The target was a DUF2274 domain-containing protein from Alphaproteobacteria.

Target sequence: MAKLKISELPDEKPVKITVELPANVFRDLQTYAEAVGRHSDRPANDLGRLASAMVARFMATDRAFAKSKRTPALKAK

Starting nanobody binder, numbered sequentially along the chain: QLQLVETGGGLVKPGGSLRLSCVVSGFTVRNNFMAWVRQAPGKELEWVSTIMSLADLIYYEDSVRGRFTISTDNAKNTLYLQMSSLKPEDTAVYYCARVGDGLPNDPDGFDPWGQGTQVTVSS

Here is the predicted structure of the unmutated complex.
């Protein structure tokens, strides 16, 4: 068997996007970060990490979207 | 369809260690906030720890910080809680759960839940 290259293993590299948040949403994000920050294993808050995790959680828990991903496409893939 | 199954509980002396496991099916552990919550006899649910592996976010309740370690094995879709320096007050049923709505340390928003595993620390 040929040896599998490390680069061929599943590994999703992060992709950067730039977003603007309404001021009230940004304050809510800060409040969220403060509410859990004293429990954090890391010494500093990282609002970017939290925002990324919140998007991931939304995509993972949106029931309507999760159902649509399980529906076979009309065209074969 | 969604299922979480805890194992690894048992009886242990104070100062001892246990590792709890939670095997998950129906959703991916890596991209969810995953939590451990415990309930001592006659007490309300107490949040213990939360991890979001994808974002490298880890949180601990103050009383377990330094003694418990939450982790995941994403290839096995499994959540762990390594408990050391166990005390009688750690005696509880331990649940794994997915964080749903709300704060990652507030059990009111967690869904789904496992069935729990008993941990008893007895001197």
């Amino acid at each position: 068997m040929a040896k599998l290259k490390i680069s061929e293993l599943p590994d999703e590299k992060p992709v950067k996007i730039t977003v603007e948040l309404p001021a009230n949403v940004f304050r809510d994000l800060q409040t969220y970060a403060e509410a859990v920050g004293r429990h954090s294993d890391r010494p500093a808050n990282d609002l970017g990490r939290l925002a990324s995790a919140m998007v991931a959680r939304f995509m993972a828990t949106d029931r309507a979207f999760a159902k649509s991903k399980r529906t076979p496409a009309l065209k074969a893939k | 369809q969604l299922q979480l199954v805890e194992t690894g509980g048992g009886l242990v002396k104070p100062g001892g260690s246990l590792r709890l496991s939670c095997v998950v099916s129906g959703f991916t552990v890596r991209n969810n906030f995953m939590a451990w919550v415990r309930q001592a006899p006659g007490k309300e649910l107490e949040w213990v720890s939360t991890i979001m592996s994808l974002a490298d976010l880890i949180y601990y309740e103050d009383s377990v910080r330094g003694r418990f370690t939450i982790s995941t094995d994403n290839a096995k879709n499994t959540l762990y809680l390594q408990m050391s320096s166990l005390k009688p007050e750690d005696t509880a049923v331990y649940y794994c759960a997915r964080v749903g709505d709300g704060l990652p340390n507030d059990p009111d928003g967690f869904d789904p839940w496992g069935q729990g595993t008993q941990v008893t620390v007895s001197s």

All structures and binding outcomes described here were computed, not measured.

## Trial 1: L57Y, R98S and G100Y

With L57Y, R98S and G100Y on the binder, predicted binding went down relative to the starting design, which remained the incumbent. Before the changes, binder L57 in CDR2 packed against target R49 and L50. In CDR3, the backbone of G100 hydrogen-bonded to target R57, and R98 only grazed target T61. The variant could not be placed reliably on the target, so its contacts were unknown. Either tyrosine may have crowded a site suited to a smaller residue, but the effects of the three changes could not be separated.

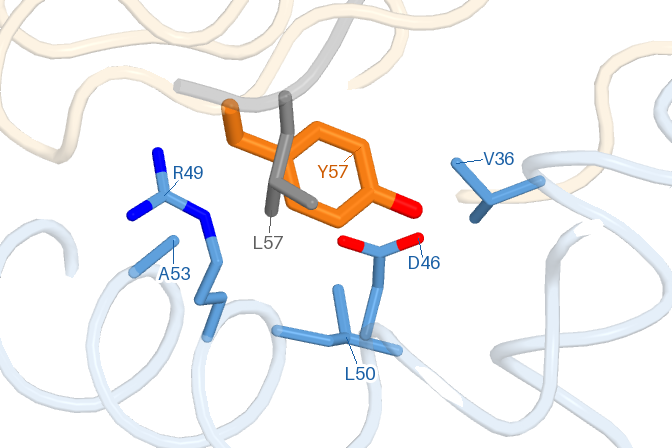
Binder change L57Y, with the old side chain in gray, the new one in orange, and target V36, D46, R49, L50 and A53 in blue. Dashes in these pictures mark polar contacts in a single prediction; the text goes by what most predictions agree on, which may be fewer bonds.

## Trial 2: P104Y

Given P104Y, the variant was expected to fall short of the incumbent in binding the target, and it was set aside. Binder P104 in CDR3 had rested against Y32 and V36 on a target helix, whereas the tyrosine variant gave no dependable model of the complex. Proline is compact and restricts the backbone, so a large aromatic replacement may have disturbed both the local fit and the shape of the loop.

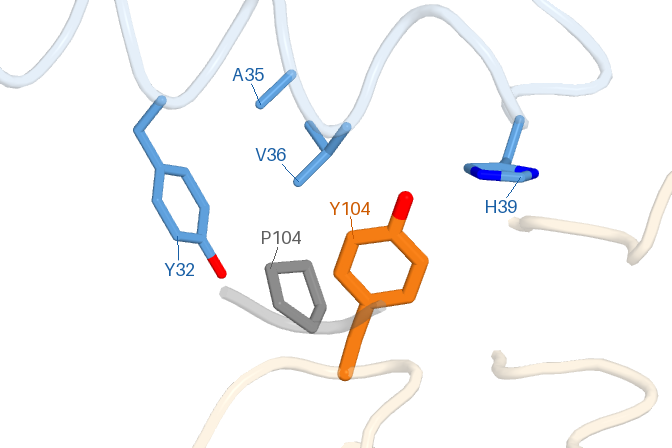
Binder change P104Y beside target Y32, A35, V36 and H39.

## Trial 3: L54Y

Upon L54Y, the complex was predicted to form more readily, and the variant became the incumbent. Binder L54 in CDR2 had scarcely reached target A56. The tyrosine packed against target S52 and A56 and hydrogen-bonded to S52, including its backbone. A longer side chain with a ring and a hydroxyl plausibly suited this helical patch, where small residues leave the backbone accessible. Elsewhere, binder R30 gained packing with target E12, while binder A55 lost its packing with target A53 and binder G100 lost its hydrogen bond to target R57.

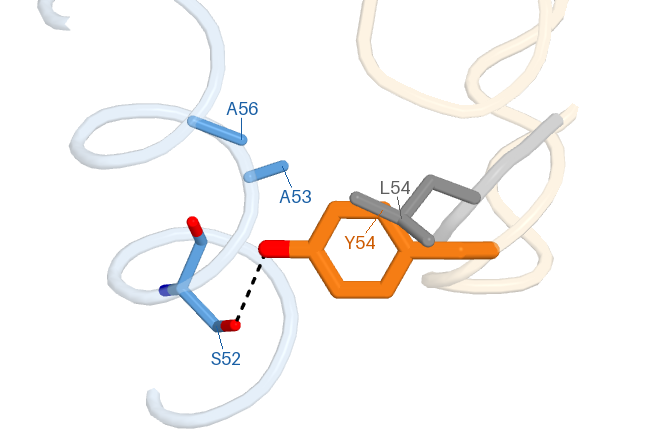
Binder change L54Y beside target S52, A53 and A56.

## Trial 4: A55F

A55F, applied to the new incumbent, yielded a looser predicted binder and was not kept. Binder A55 had lain against target R49. The phenylalanine contacted target R49, S52 and A53, and its backbone hydrogen-bonded to R49. However, neighboring binder Y54 lost its hydrogen bonds to target S52, and binder R30 no longer packed against target E12. The added ring appeared to make its contacts at the expense of more useful ones.

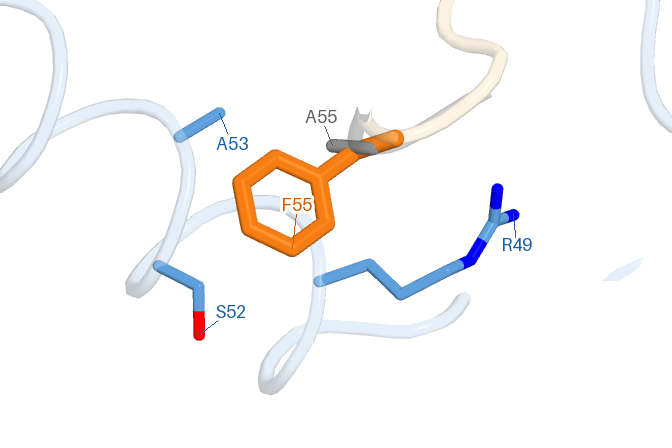
Binder change A55F beside target R49, S52 and A53.

## Trial 5: R30Y and G100Q

For R30Y with G100Q, the computed call was better, and both changes were carried forward. Binder G100 had only skimmed target R57 and T61, whereas glutamine supplied a side chain that packed against T61. In CDR1, Y30 gave up the arginine's contact with target E12 and found no stable partner, while binder F33 gained packing with target M54. The added packing along the target helix offered a plausible explanation, although this trial alone could not assign the gain to either change.

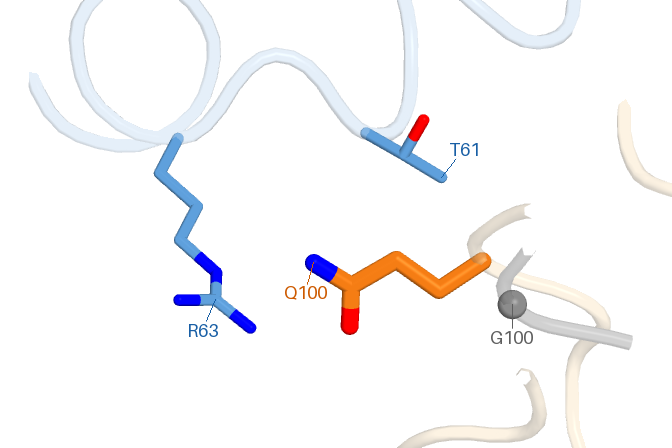
Binder change G100Q beside target T61 and R63.

## Trial 6: I58R

In the I58R variant, the binder's modelled hold on the target was essentially unchanged, so the incumbent stayed. Binder I58 in CDR2 packed against the target loop residue D41, and their backbones were hydrogen-bonded. Arginine preserved these interactions and added a salt bridge to D41. The ion pair may have repaid little more than the cost of displacing water and ordering a flexible side chain.

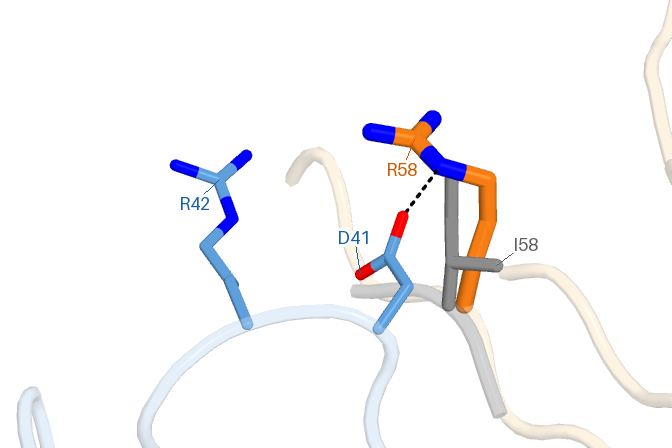
Binder change I58R beside target D41 and R42.

## Trial 7: I58R and Q100G

With I58R and Q100G on the binder, predicted binding fell below that of the incumbent, and neither change was kept. Binder R58 again formed a salt bridge to target D41. Glycine at binder position 100 made only marginal contact with target R57 and T61, and binder F33 lost its packing with target M54. Because I58R alone had been neutral, removal of the glutamine was the likelier cause.

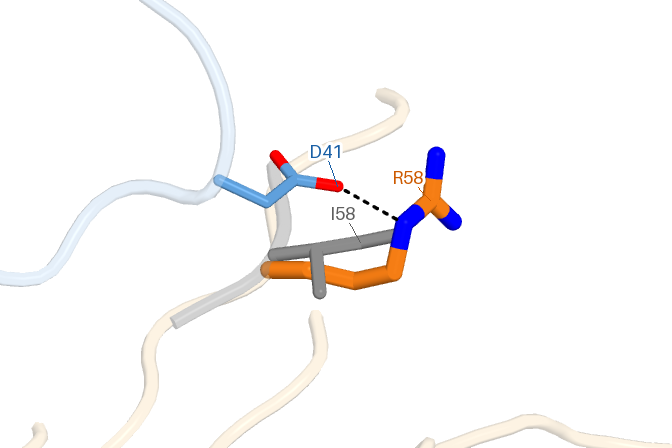
Binder change I58R beside target D41.

## Trial 8: G26F and V99L

Given G26F and V99L, the variant was expected to fall far short of the incumbent, and it was dropped. Binder G26 in CDR1 had no persistent contact with the target, and V99 in CDR3 only brushed target R57 and T61. No reliable binding arrangement emerged for the variant, and the sparse original contacts did not explain so large a loss. The bulkier side chains may have altered the conformation of the binder's own loops.

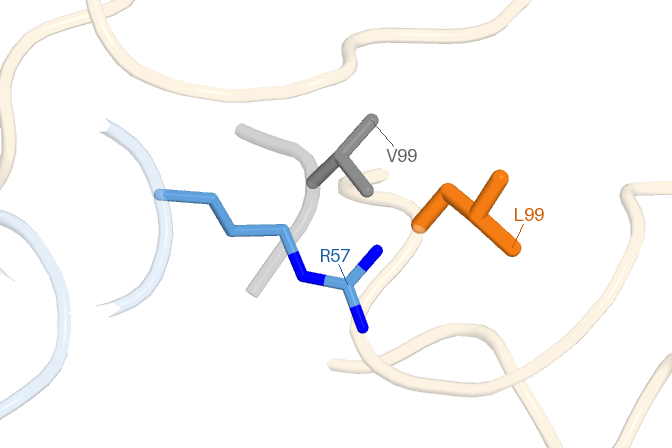
Binder change V99L beside target R57.

## Trial 9: Q100G

Upon Q100G alone, the complex was predicted to form less readily, and the incumbent kept its glutamine. As in trial 7, packing was lost between binder position 100 and target T61, and between binder F33 and target M54. This single change showed that glutamine was preferred to glycine in this background, perhaps through both its direct contact and its influence on F33.

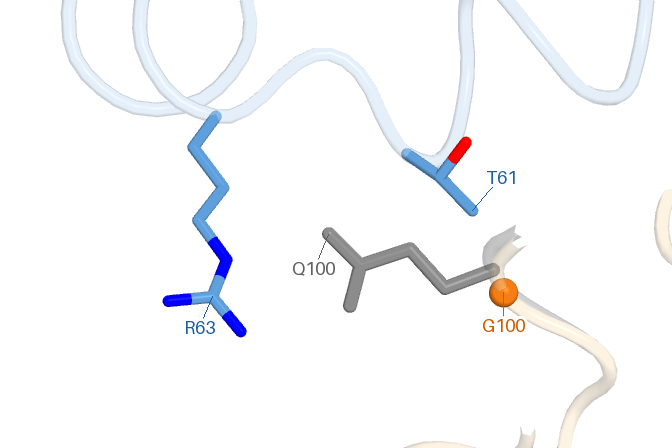
Binder change Q100G beside target T61 and R63.

## Trial 10: Y54L and N105D

Y54L and N105D, applied together, yielded a far looser predicted binder and were rejected. Leucine at binder position 54 lost the hydrogen bonds to target S52 and kept only slight contact with S52 and A56. In CDR3, N105 had lightly touched target V36 and H39, and the aspartate packed against H39. Binder A55 regained contact with target A53, while binder F33 lost target M54. Removing the tyrosine probably contributed, given trial 3, but a further cost from the new negative charge could not be excluded.

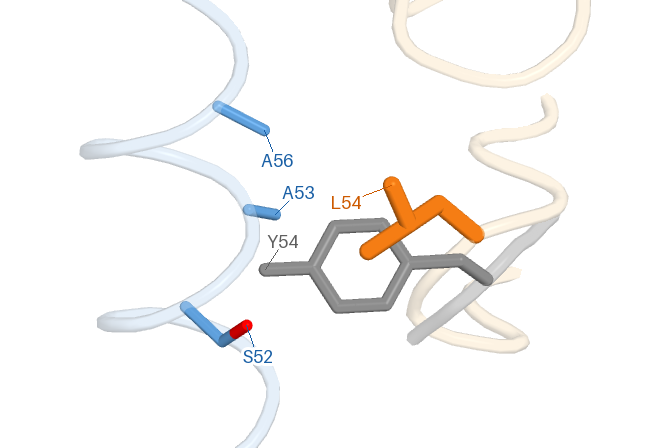
Binder change Y54L beside target S52, A53 and A56.

## Trial 11: F33L, D56R and L103F

For F33L, D56R and L103F, the computed call was far worse, and the incumbent stood. Binder F33 had packed against target A53, M54 and R57, binder D56 had formed salt bridges with target R42 and R49, and binder L103 had covered target Y32, A35 and V36. The variant's position on the target was uncertain. Losing an aromatic ring, placing a positive charge near arginines and enlarging a packed side chain were all plausible causes, and none was tested separately.

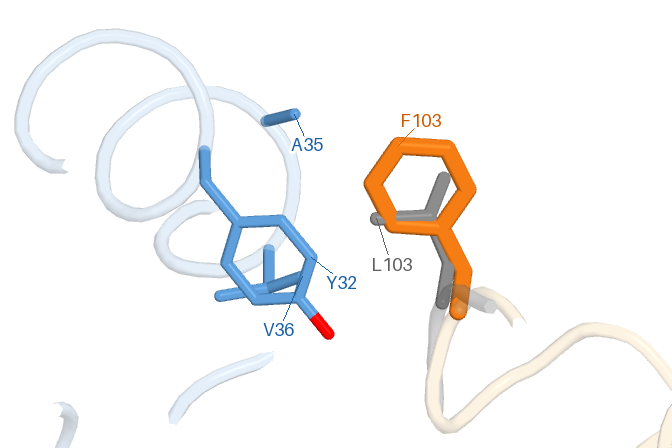
Binder change L103F beside target Y32, A35 and V36.

## Trial 12: G26H, Q100G and D101E

In the variant carrying G26H, Q100G and D101E, the binder's modelled hold on the target was stronger, and all three changes passed into the incumbent. The contacts did not account for this gain. Binder H26, like the glycine before it, had no lasting target contact, G100 gave up the packing against target T61, and E101 in CDR3 touched target R57 as faintly as the aspartate had. Since Q100G alone had been unfavorable, G26H, D101E or both presumably offset its cost, possibly by influencing loop conformation.

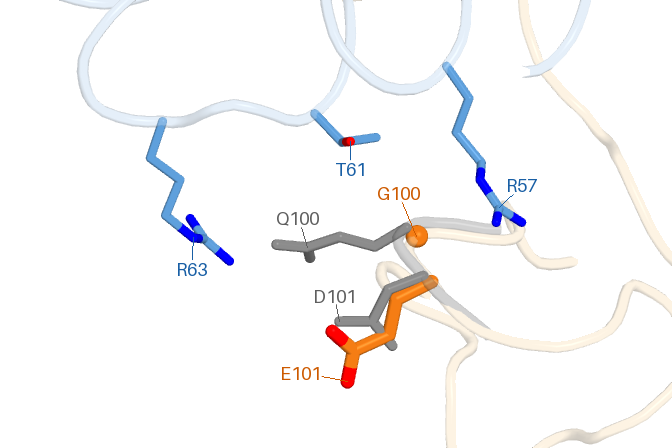
Binder changes Q100G and D101E beside target R57, T61 and R63.

## Trial 13: N32Y and L103I

With N32Y and L103I on the binder, predicted binding dropped sharply, and the incumbent was retained. Binder N32 in CDR1 had made glancing contact with target A60 and T61, while L103 in CDR3 packed against target Y32, A35 and V36. The variant produced no trustworthy model of the complex. Isoleucine branches closer to the backbone than leucine and may have fitted this helical surface poorly, although the large tyrosine at position 32 could equally have been responsible.

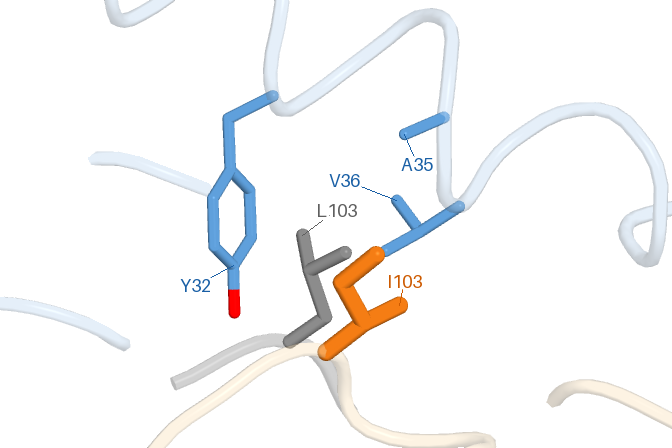
Binder change L103I beside target Y32, A35 and V36.

## Trial 14: D56Q

Given D56Q, the variant was expected to roughly equal the incumbent in binding the target, and it was not adopted. The salt bridges from binder D56 in CDR2 to target R42 and R49 gave way to a hydrogen bond between glutamine and R49. A negative charge therefore seemed dispensable here, at least when a neutral polar side chain could still engage the target.

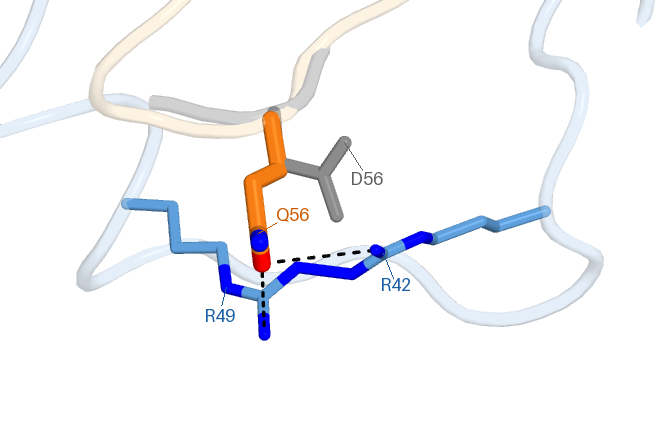
Binder change D56Q beside target R42 and R49.

## Trial 15: Y54L

Upon Y54L, the complex was predicted to form less readily, so the tyrosine stayed. In the incumbent, binder Y54 both packed against and hydrogen-bonded to target S52, whereas leucine hardly reached S52 or A56. Binder A55 again recovered contact with target A53, and binder F33 lost target M54. This reversal of trial 3 indicated that the tyrosine remained useful after the changes in CDR1 and CDR3.

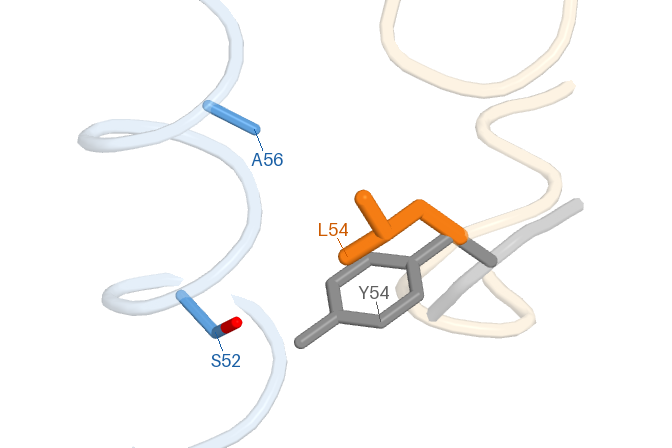
Binder change Y54L beside target S52 and A56.

## Trial 16: L57I, L103F and P104N

L57I, L103F and P104N, applied to the incumbent, yielded a much looser predicted binder and were discarded. Binder L57 had lain against target R49 and L50, while binder L103 and P104 together covered target Y32, A35 and V36. The variant could not be positioned with confidence. Reshaping both leucine sites and replacing proline with a polar, more flexible residue may have disrupted nonpolar packing by CDR2 and CDR3, but the share of each change was unknown.

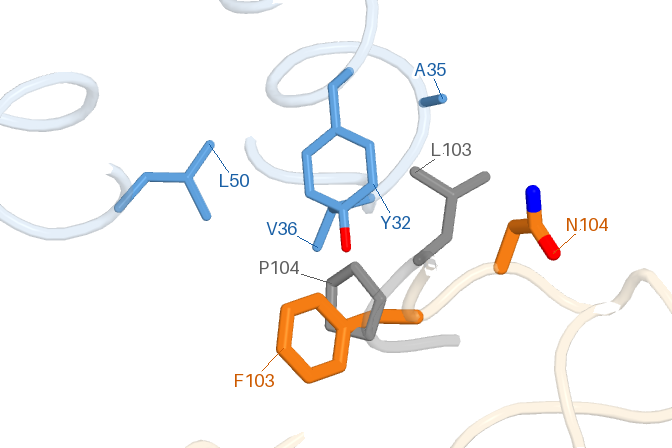
Binder changes L103F and P104N beside target Y32, A35, V36 and L50.

## Overall best design

The best design came from trial 12 and was predicted to bind far better than the start, from which it differed by G26H, R30Y, L54Y and D101E. Its interface was modelled with moderate confidence.

Final sequence: QLQLVETGGGLVKPGGSLRLSCVVSHFTVYNNFMAWVRQAPGKELEWVSTIMSYADLIYYEDSVRGRFTISTDNAKNTLYLQMSSLKPEDTAVYYCARVGEGLPNDPDGFDPWGQGTQVTVSS

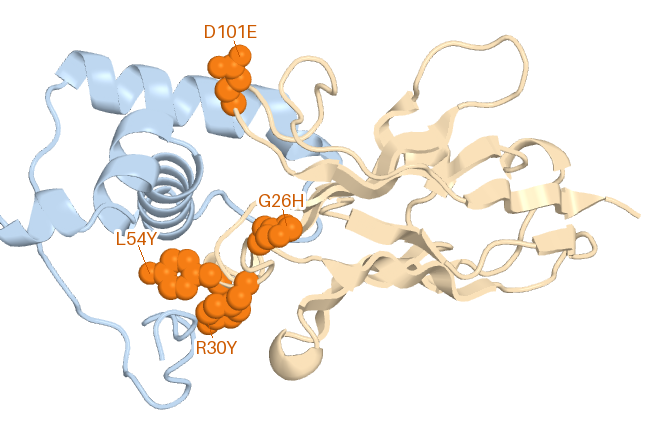
The final complex, with the target in pale blue, the binder in pale orange and the side chains that differ from the start as orange spheres.

## What the target favored

The predictions most clearly favored tyrosine over leucine at binder position 54, where it could pack against and hydrogen-bond to target S52. They also favored keeping the compact P104 against target Y32 and V36. Aromatic F33 and aliphatic L57 and L103 supplied further binder packing on the target helices, although these were changed only in combinations. Glutamine was preferred to glycine at binder position 100 in one background, but the best design combined glycine with H26 and E101.

Polar contacts allowed more latitude. Binder position 56 accepted aspartate or glutamine opposite target R42 and R49, and position 58 accepted isoleucine or arginine while keeping its backbone bond to target D41. Binder W47, Y59, Y60, D62 and R65 engaged the target stretch from R38 to D41, the backbone of binder G102 hydrogen-bonded to target Y32 and R57, and binder D111 paired with target R63. None of these latter positions was varied, so their preferences remained untested.

The predictions argued against large aromatic residues at binder positions 55 and 104. With less certainty, because the changes came in groups, they also disfavored replacing the leucines at 57 and 103, placing a positive charge at 56, and the pairing of G26F with V99L. New contacts alone did not ensure tighter predicted binding, particularly when they displaced the hydrogen bonds of binder Y54.